# A nanobody against a DUF1062 protein, one side chain at a time

The starting design is a 115-residue nanobody that sits on a largely helical face of its target, a DUF1062 domain-containing protein from the Terrabacteria group. Every structure and binding effect here is a computational prediction, not a measurement.

The target, possibly one domain of the full protein: MAFANPKNSIRRCKLSYTNRDENSNTPNESFKVIRKCSVCGKKSIFVNSNKFRVNANGNRIDIWLIYQCRKCKHTYNLTIYERLKKDTLSLELYTSFMENDETLAREYGTDKSIFVKNKAVIDMSSKGGR

The starting nanobody: QVQLVESGGGLVQAGGSLRLSCAASGFTYRINIMAWYRQAPGKEREWVAAIKVASGSTKYADSVKGRFTISRDNAKNTVYLQMNSLKPEDTAVYYCYVLSRRGYWGQGTQVTVSA

Predicted complex (target, then binder):
């Protein structure tokens, strides 16, 4: 799974805005996922829990990013690394995943390639009270 | 083709400074972590420093805290390691590491610190 691109900026919209002032330090928000929740029995919005699941087996490590149904908290785990070789992770890096480094987890939630890999449907709708 | 090209290694006297660079190219997936590792003769490769690419957050091994600084050029996929107050025990081959879709290693650059 790919790590976040180094950009803190947001992609420009080509429509009516030719000058996007997104060089600010505003953090990118994690994508949300639309998915049928097996507990709720209907389509629901899943949000980034900012937690990883990590499983070490021999010299290979699997890492998932945990998404949760907004309503019932049922989990949906997105694979970010599958059979990652142990020797490519120091103890310090492995610990960052094990201890749920929330900034790192949020950053993974901004990587579209994770959702493509998992065949997940990103919720492109506006959020907030509107 | 993914490529990691390290540069900036060399011979320096104790107390001196060096700046290592690692230029990353050919990645089709987002780079999430860039890091430096080192391996001294007869020792296991050890982690030195890492930077989370999106936030710029950094972390260091205890043995280098306060002396080494990892940084990244926001405009390109290049990571740096500024090494100050070098000691003979910092002598090692330094490897660039990138965690993208998987882990990728550079070929390494030699740093030698003479007494």
């Amino acid at each position: 799974m790919a790590f976040a691109n180094p950009k803190n900026s947001i992609r420009r919209c080509k429509l009516s805005y030719t000058n996007r002032d997104e060089n600010s330090n505003t953090p990118n928000e994690s994508f949300k996922v639309i998915r049928k929740c097996s507990v709720c029995g209907k389509k629901s919005i899943f949000v980034n829990s900012n937690k990883f699941r990590v499983n070490a087996n021999g010299n290979r490590i699997d890492i998932w990013l945990i998404y949760q149904c907004r309503k019932c908290k049922h989990t949906y785990n997105l694979t970010i690394y599958e059979r990652l070789k142990k020797d490519t992770l120091s103890l310090e890096l492995y610990t960052s995943f094990m201890e749920n480094d929330e900034t790192l987890a949020r950053e993974y939630g901004t990587d579209k390639s994770i959702f493509v890999k998992n065949k997940a449907v990103i919720d492109m709708s506006s959020k907030g009270g509107r | 083709q993914v490529q990691l090209v390290e540069s900036g290694g060399g011979l320096v006297q104790a107390g001196g400074s060096l700046r290592l660079s690692c230029a990353a190219s050919g990645f089709t997936y987002r780079i999430n972590i860039m890091a430096w590792y080192r391996q001294a003769p007869g020792k296991e490769r050890e982690w030195v420093a890492a930077i989370k690419v999106a936030s710029g957050s950094t972390k260091y091994a205890d043995s280098v805290k306060g002396r080494f600084t990892i940084s990244r050029d926001n405009a390109k996929n290049t990571v740096y390691l500024q090494m100050n107050s070098l000691k003979p025990e910092d002598t090692a081959v330094y490897y660039c590491y990138v965690l993208s879709r998987r882990g990728y290693w550079g070929q390494g650059t030699q740093v030698t610190v003479s007494a």

Numbering runs sequentially along each chain rather than following an antibody scheme. The nanobody's CDR1 and CDR2 meet the target's acidic Asp101, Glu107 and Asp111, while Ile33 rests on the target's Leu93 and Leu104. CDR3 reaches the target's Tyr81 and Thr88, and framework residues lie against its Ser90 and Glu92.

Each trial makes one or more replacements in the nanobody and is compared with the reference, the best design so far.

## Hydrogen bonds and charges across the loops

Does S55P, in CDR2, improve predicted binding? No, it makes it far worse. Ser55 hydrogen-bonds to the target's Glu107 through both side chain and backbone, whereas the proline variant has no reliable docking position. Proline lacks both a hydroxyl and a backbone NH and restricts the loop's shape, any of which could matter.

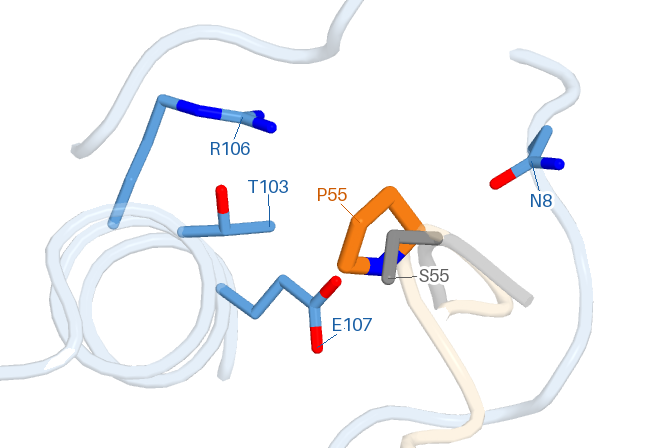
S55P laid onto the reference pose near the target's Arg106 and Glu107, with the old side chain gray, the new one orange and target residues blue. Only one of the repeated predictions is pictured each time, with dashes for its possible hydrogen bonds; the discussion ignores those that don't recur across predictions.

Is Y97F, in CDR3, expected to make the nanobody stick better? No, predicted binding falls sharply. Tyr97 packs against the target's Thr88 and Leu93 and hydrogen-bonds to the Thr88 backbone. Phenylalanine keeps the ring, yet the complex becomes uncertain, suggesting that the hydroxyl helps anchor it.

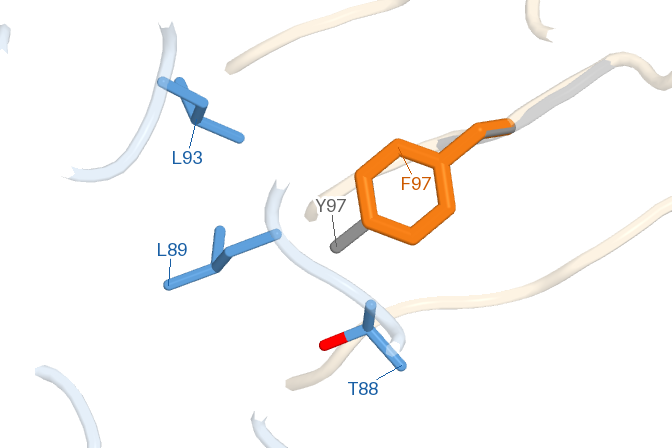
Y97F laid onto the reference pose beside the target's Thr88, Leu89 and Leu93.

Does R30L, in CDR1, make the modelled association less stable? Yes. Arg30 forms a salt bridge with the target's Asp111 and hydrogen-bonds to its Thr110 and the backbone of Glu107 and Thr110. Leucine's side chain can do none of this, which probably explains why no convincing pose emerges.

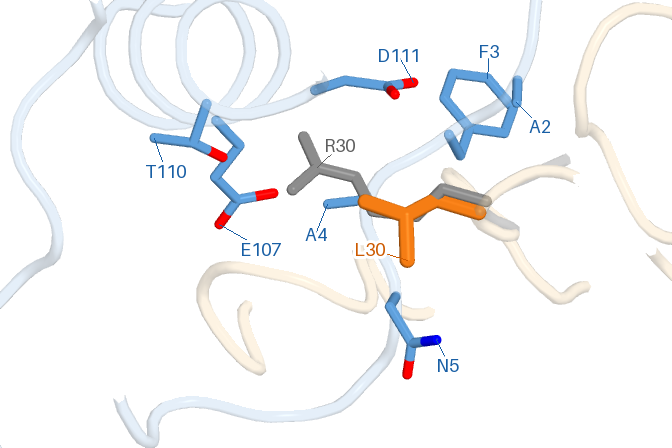
R30L laid onto the reference pose near the target's Glu107, Thr110 and Asp111.

True or false: K52V/S100V, in CDR2 and CDR3, changes predicted binding very little. False; it deteriorates. Lys52 pairs with the target's Asp101 and leans on Leu104, while Ser100 makes a backbone hydrogen bond to the target's Tyr81. The variant cannot be placed with confidence. Losing the salt bridge is a plausible cause, but either replacement could contribute.

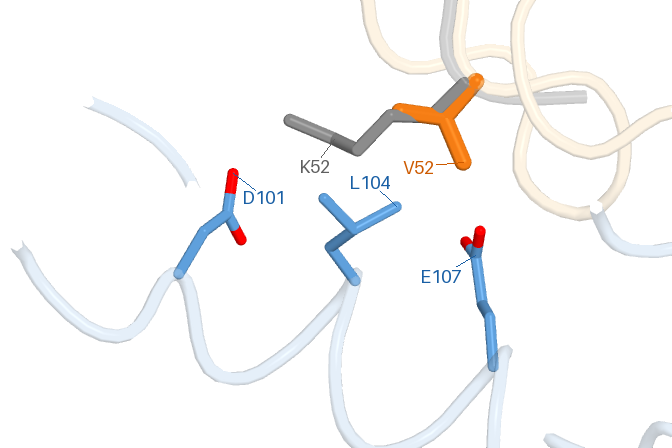
K52V laid onto the reference pose among the target's Asp101, Leu104 and Glu107.

## CDR2 and CDR1 along the acidic surface

Does A54N, in CDR2, improve computed binding? No, it makes it worse. Ala54 rests against the target's Glu107, and with asparagine the docking is unresolved. A short, polar amide may fit poorly here, though there are no dependable new contacts to confirm that.

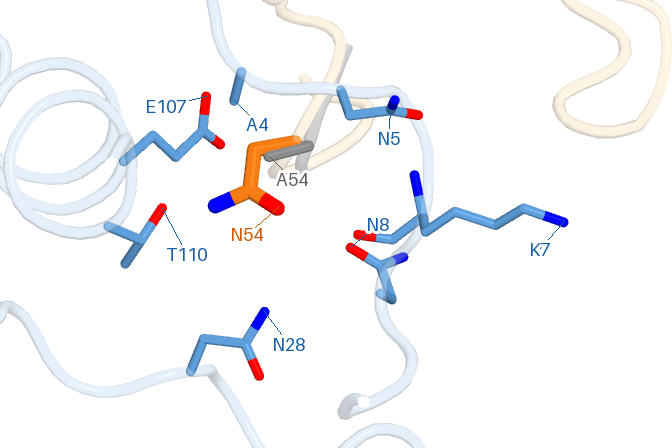
A54N laid onto the reference pose near the target's Glu107 and Thr110.

Would K52R make the nanobody stick better? Yes, predicted binding improves, and this becomes the reference. Arginine keeps lysine's salt bridge to the target's Asp101 and its packing on Leu104. Its broader charged group may suit the carboxylate better, but the contacts don't explain the gain. Indeed, as the pose shifts, Ile33 leaves the target's Leu104, Tyr37 stops packing on its Ser90, and Ser55 loses its backbone bond to Glu107.

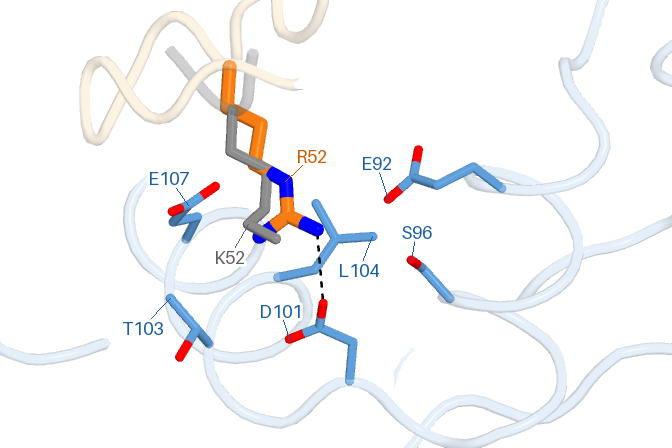
K52R with the target's Ser96, Asp101 and Leu104.

Does R30I/A54N destabilize the predicted association? Yes, greatly, leaving no trustworthy pose. Isoleucine cannot reproduce Arg30's salt bridge to the target's Asp111 or its hydrogen bonds. Ala54, which in this reference touches the target's Glu107 and makes a backbone bond to Thr26, takes a replacement that already fared poorly alone. Both changes may hurt.

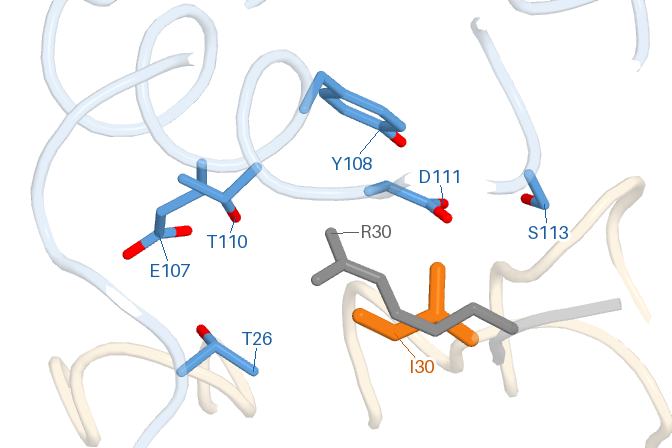
R30I near the target's Glu107, Thr110 and Asp111.

True or false: Y29Q/N32Q, both in CDR1, leaves modelled binding much as it was. False; it weakens. Tyr29 packs against the target's Ser113, whereas glutamine only grazes Ser113 and Glu22. Gln32 retains asparagine's contact with the target's Tyr108 and hydrogen bond to Asp111. In the shifted pose, Arg30 gains a bond to the target's Thr110 backbone, but Leu99 loses touch with its Leu84. Reduced packing may be responsible, though neither replacement is isolated.

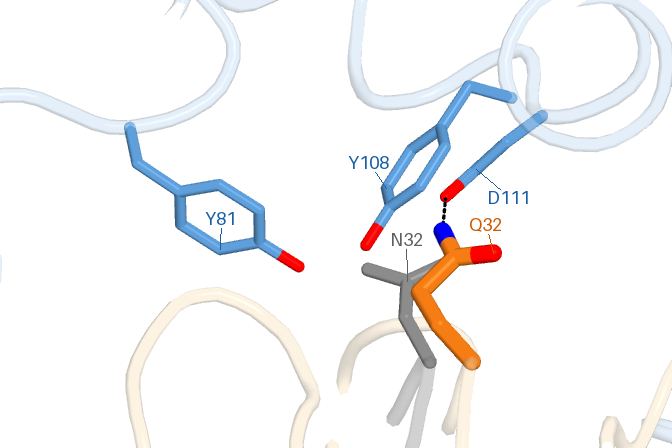
N32Q with the target's Tyr81, Tyr108 and Asp111.

Does R30L improve predicted binding now that the reference carries Arg52? No, it makes it far worse. Arg30's links to the target's Glu107, Thr110 and Asp111 again give way to an uncertain complex. A hydrophobic side chain seems a poor match for this polar site in either background.

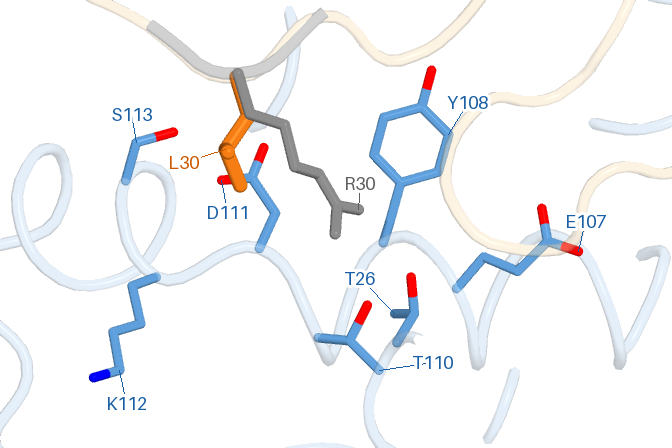
R30L laid onto the reference pose beside the target's Glu107, Thr110 and Asp111.

## CDR3 and its partner loops

Does R101Q, in CDR3, give a tighter predicted grip? No, binding stays roughly where it was, so the reference stands. Arg101 lies near the target's Lys117, another positive charge. Glutamine removes that pairing but only brushes the target's Tyr81, while a shift returns Tyr37 to its Ser90. The apparent repulsion may cost little, perhaps because both side chains are flexible.

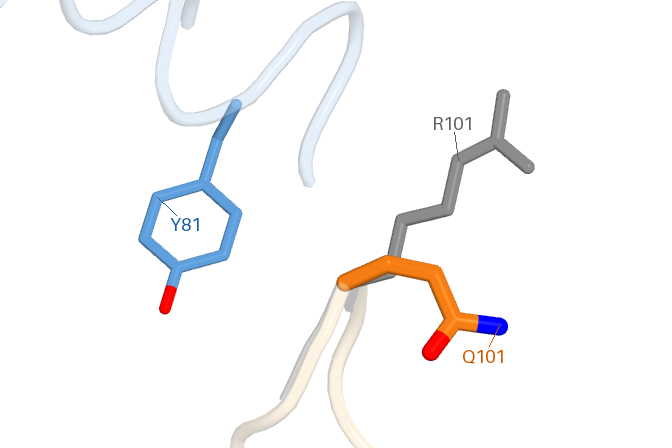
R101Q beside the target's Tyr81, with the old binder laid onto the new pose.

Does V53T/A54Q, in CDR2, make the computed association less stable? No, it becomes more stable, and both replacements join the reference. Val53 has no consistent target contact, and threonine just reaches the target's Tyr17. Gln54 still packs on the target's Glu107 but lacks alanine's backbone bond to Thr26. The pose moves, and Arg52 gains a hydrogen bond to the target's Ser96. That indirect effect may be the benefit, though neither replacement can claim it alone.

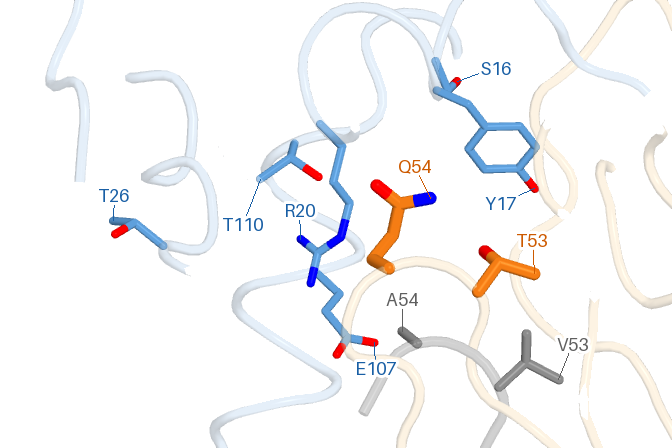
V53T/A54Q with the target's Tyr17, Thr26 and Glu107.

True or false: Y29E/L99I, in CDR1 and CDR3, has little effect on expected binding. False; it deteriorates severely. Tyr29 lies against the target's Ser113, and Leu99 against its Tyr81 and Leu84. The variant finds no settled placement. Glutamate brings negative charge toward an acidic region, and isoleucine branches closer to the backbone than leucine, so either could disturb the fit.

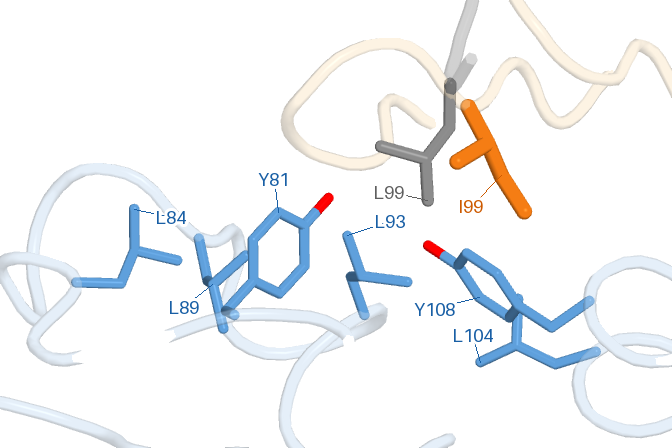
L99I near the target's Tyr81, Leu84 and Tyr108.

Does G103P, in CDR3, improve predicted binding? Yes, and it is carried forward into the reference. Gly103 makes only glancing contact with the target's Leu84. With the pose adjusted, proline packs against both Leu84 and Thr88 of the target. Its ring supplies nonpolar surface that glycine lacks and may also steady the loop.

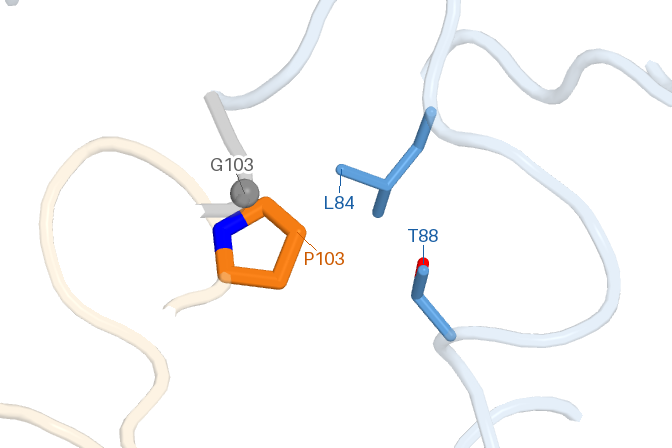
G103P against the target's Leu84 and Thr88.

## Around the target's Asp101 and Glu107

Is R52K/S100Q predicted to make the nanobody stick better? No, it binds far worse in the model. Lys52 keeps the contacts with the target's Asp101 and Leu104 but loses arginine's bond to Ser96, which Lys59 picks up as the pose shifts. Gln100 preserves the backbone bond to the target's Tyr81, while Pro103 comes off its Leu84. These modest changes don't fully explain so large a drop or assign it to either replacement.

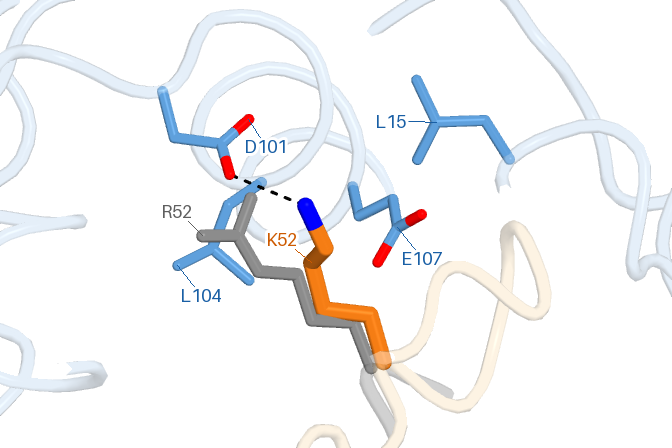
R52K near the target's Asp101, Leu104 and Glu107, with the old binder laid onto the new pose.

Does R52Y make the modelled association less stable? Yes. Tyrosine hydrogen-bonds to the target's Ser96 and Asp101 and packs on Asp101 and Leu104, but cannot form arginine's salt bridge. The shifted pose even adds contacts: Ile33 with the target's Leu104, Tyr37 with its Ser90, and the Gln54 backbone with its Glu107. The charge pairing appears to be worth more than these additions.

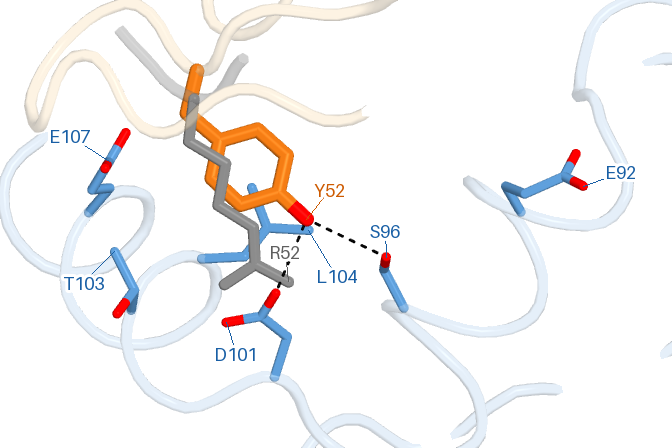
R52Y with the target's Ser96, Asp101 and Leu104.

True or false: R52K/R101T barely changes predicted binding. False; it falls steeply, and the docking becomes unreliable. The pair removes Arg52, which engages the target's Ser96, Asp101 and Leu104, and Arg101, which now packs against the target's Lys117 despite their like charges. Lysine's earlier showing makes position 52 a suspect, but threonine may contribute.

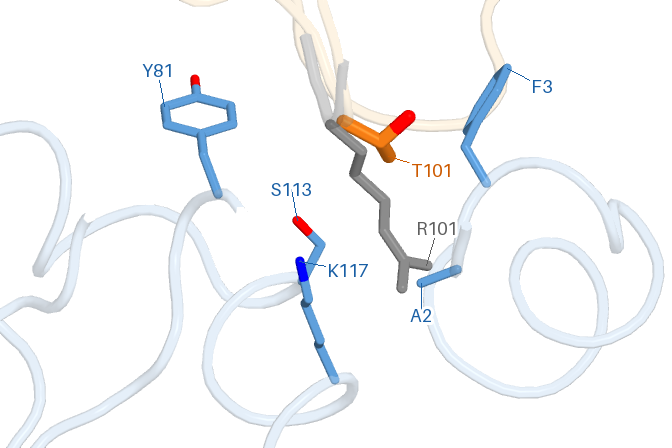
R101T laid onto the reference pose near the target's Tyr81, Ser113 and Lys117.

Does R52Y/S100D improve computed binding? No, it makes it far worse. Tyr52 trades the salt bridge for a hydrogen bond to the target's Asp101, loses Ser96, and packs on Asp101, Thr103, Leu104 and Glu107. The shift adds the same contacts elsewhere as R52Y alone. Since that single replacement costs less, aspartate probably adds a penalty, although Asp100 keeps the backbone bond to the target's Tyr81.

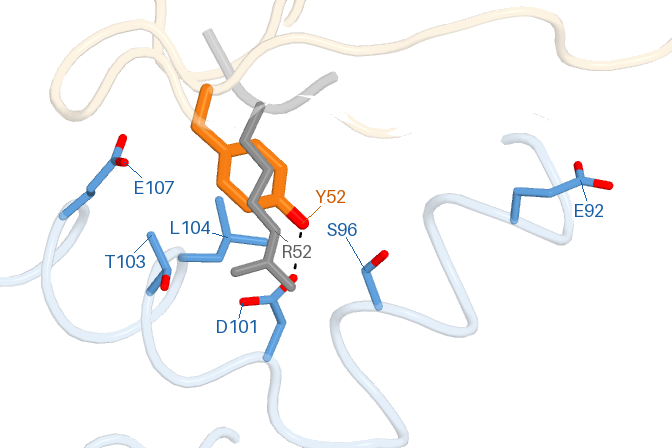
R52Y with the target's Asp101, Thr103, Leu104 and Glu107.

Would S55K help the nanobody hold on? No, predicted binding is much weaker. Ser55's hydrogen bond to the target's Glu107 disappears, and lysine instead touches the target's Asp21 and approaches its positively charged Arg106. The pose shifts, breaking Arg52's bond to the target's Ser96. Lysine is probably too long, and unfavorably charged, for this spot.

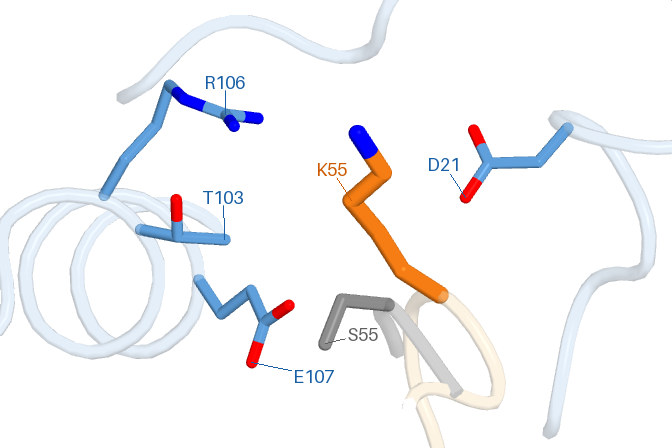
S55K among the target's Asp21, Arg106 and Glu107.

## The whole interface

The best design carries K52R/V53T/A54Q/G103P. It is predicted to bind far better than the start, with a confidently modelled interface.

Its sequence: QVQLVESGGGLVQAGGSLRLSCAASGFTYRINIMAWYRQAPGKEREWVAAIRTQSGSTKYADSVKGRFTISRDNAKNTVYLQMNSLKPEDTAVYYCYVLSRRPYWGQGTQVTVSA

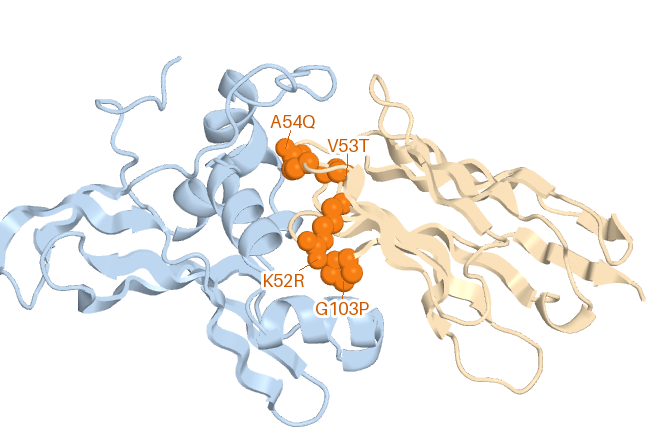
The final complex, with the target pale blue, the nanobody pale orange and the side chains that differ from the start as orange spheres.

## What this target wants from a binder

The predictions favor arginine at nanobody positions 30 and 52, pairing with the target's Asp111 and Asp101 and hydrogen-bonding nearby. They also favor hydroxyls on Ser55, facing the target's Glu107, and Tyr97, facing its Thr88 backbone. Proline at 103 adds useful packing on the target's Leu84 and Thr88, and Thr53 and Gln54 are favored as a pair.

Tyr29, Asn32, Leu99 and Ser100 seem worth keeping, although they were only changed in combination. Position 101 tolerates glutamine without a predicted gain. The nanobody's Ile33, Tyr37, Trp47, Lys59 and Trp105 also contact the target, but were never varied.

The predictions argue against hydrophobic residues at 30, tyrosine or lysine in place of Arg52, asparagine at 54, proline or lysine at 55, phenylalanine at 97 and probably aspartate at 100. Even on this acidic face, they favor positive charge in specific places, and extra contacts do not necessarily make up for a lost salt bridge.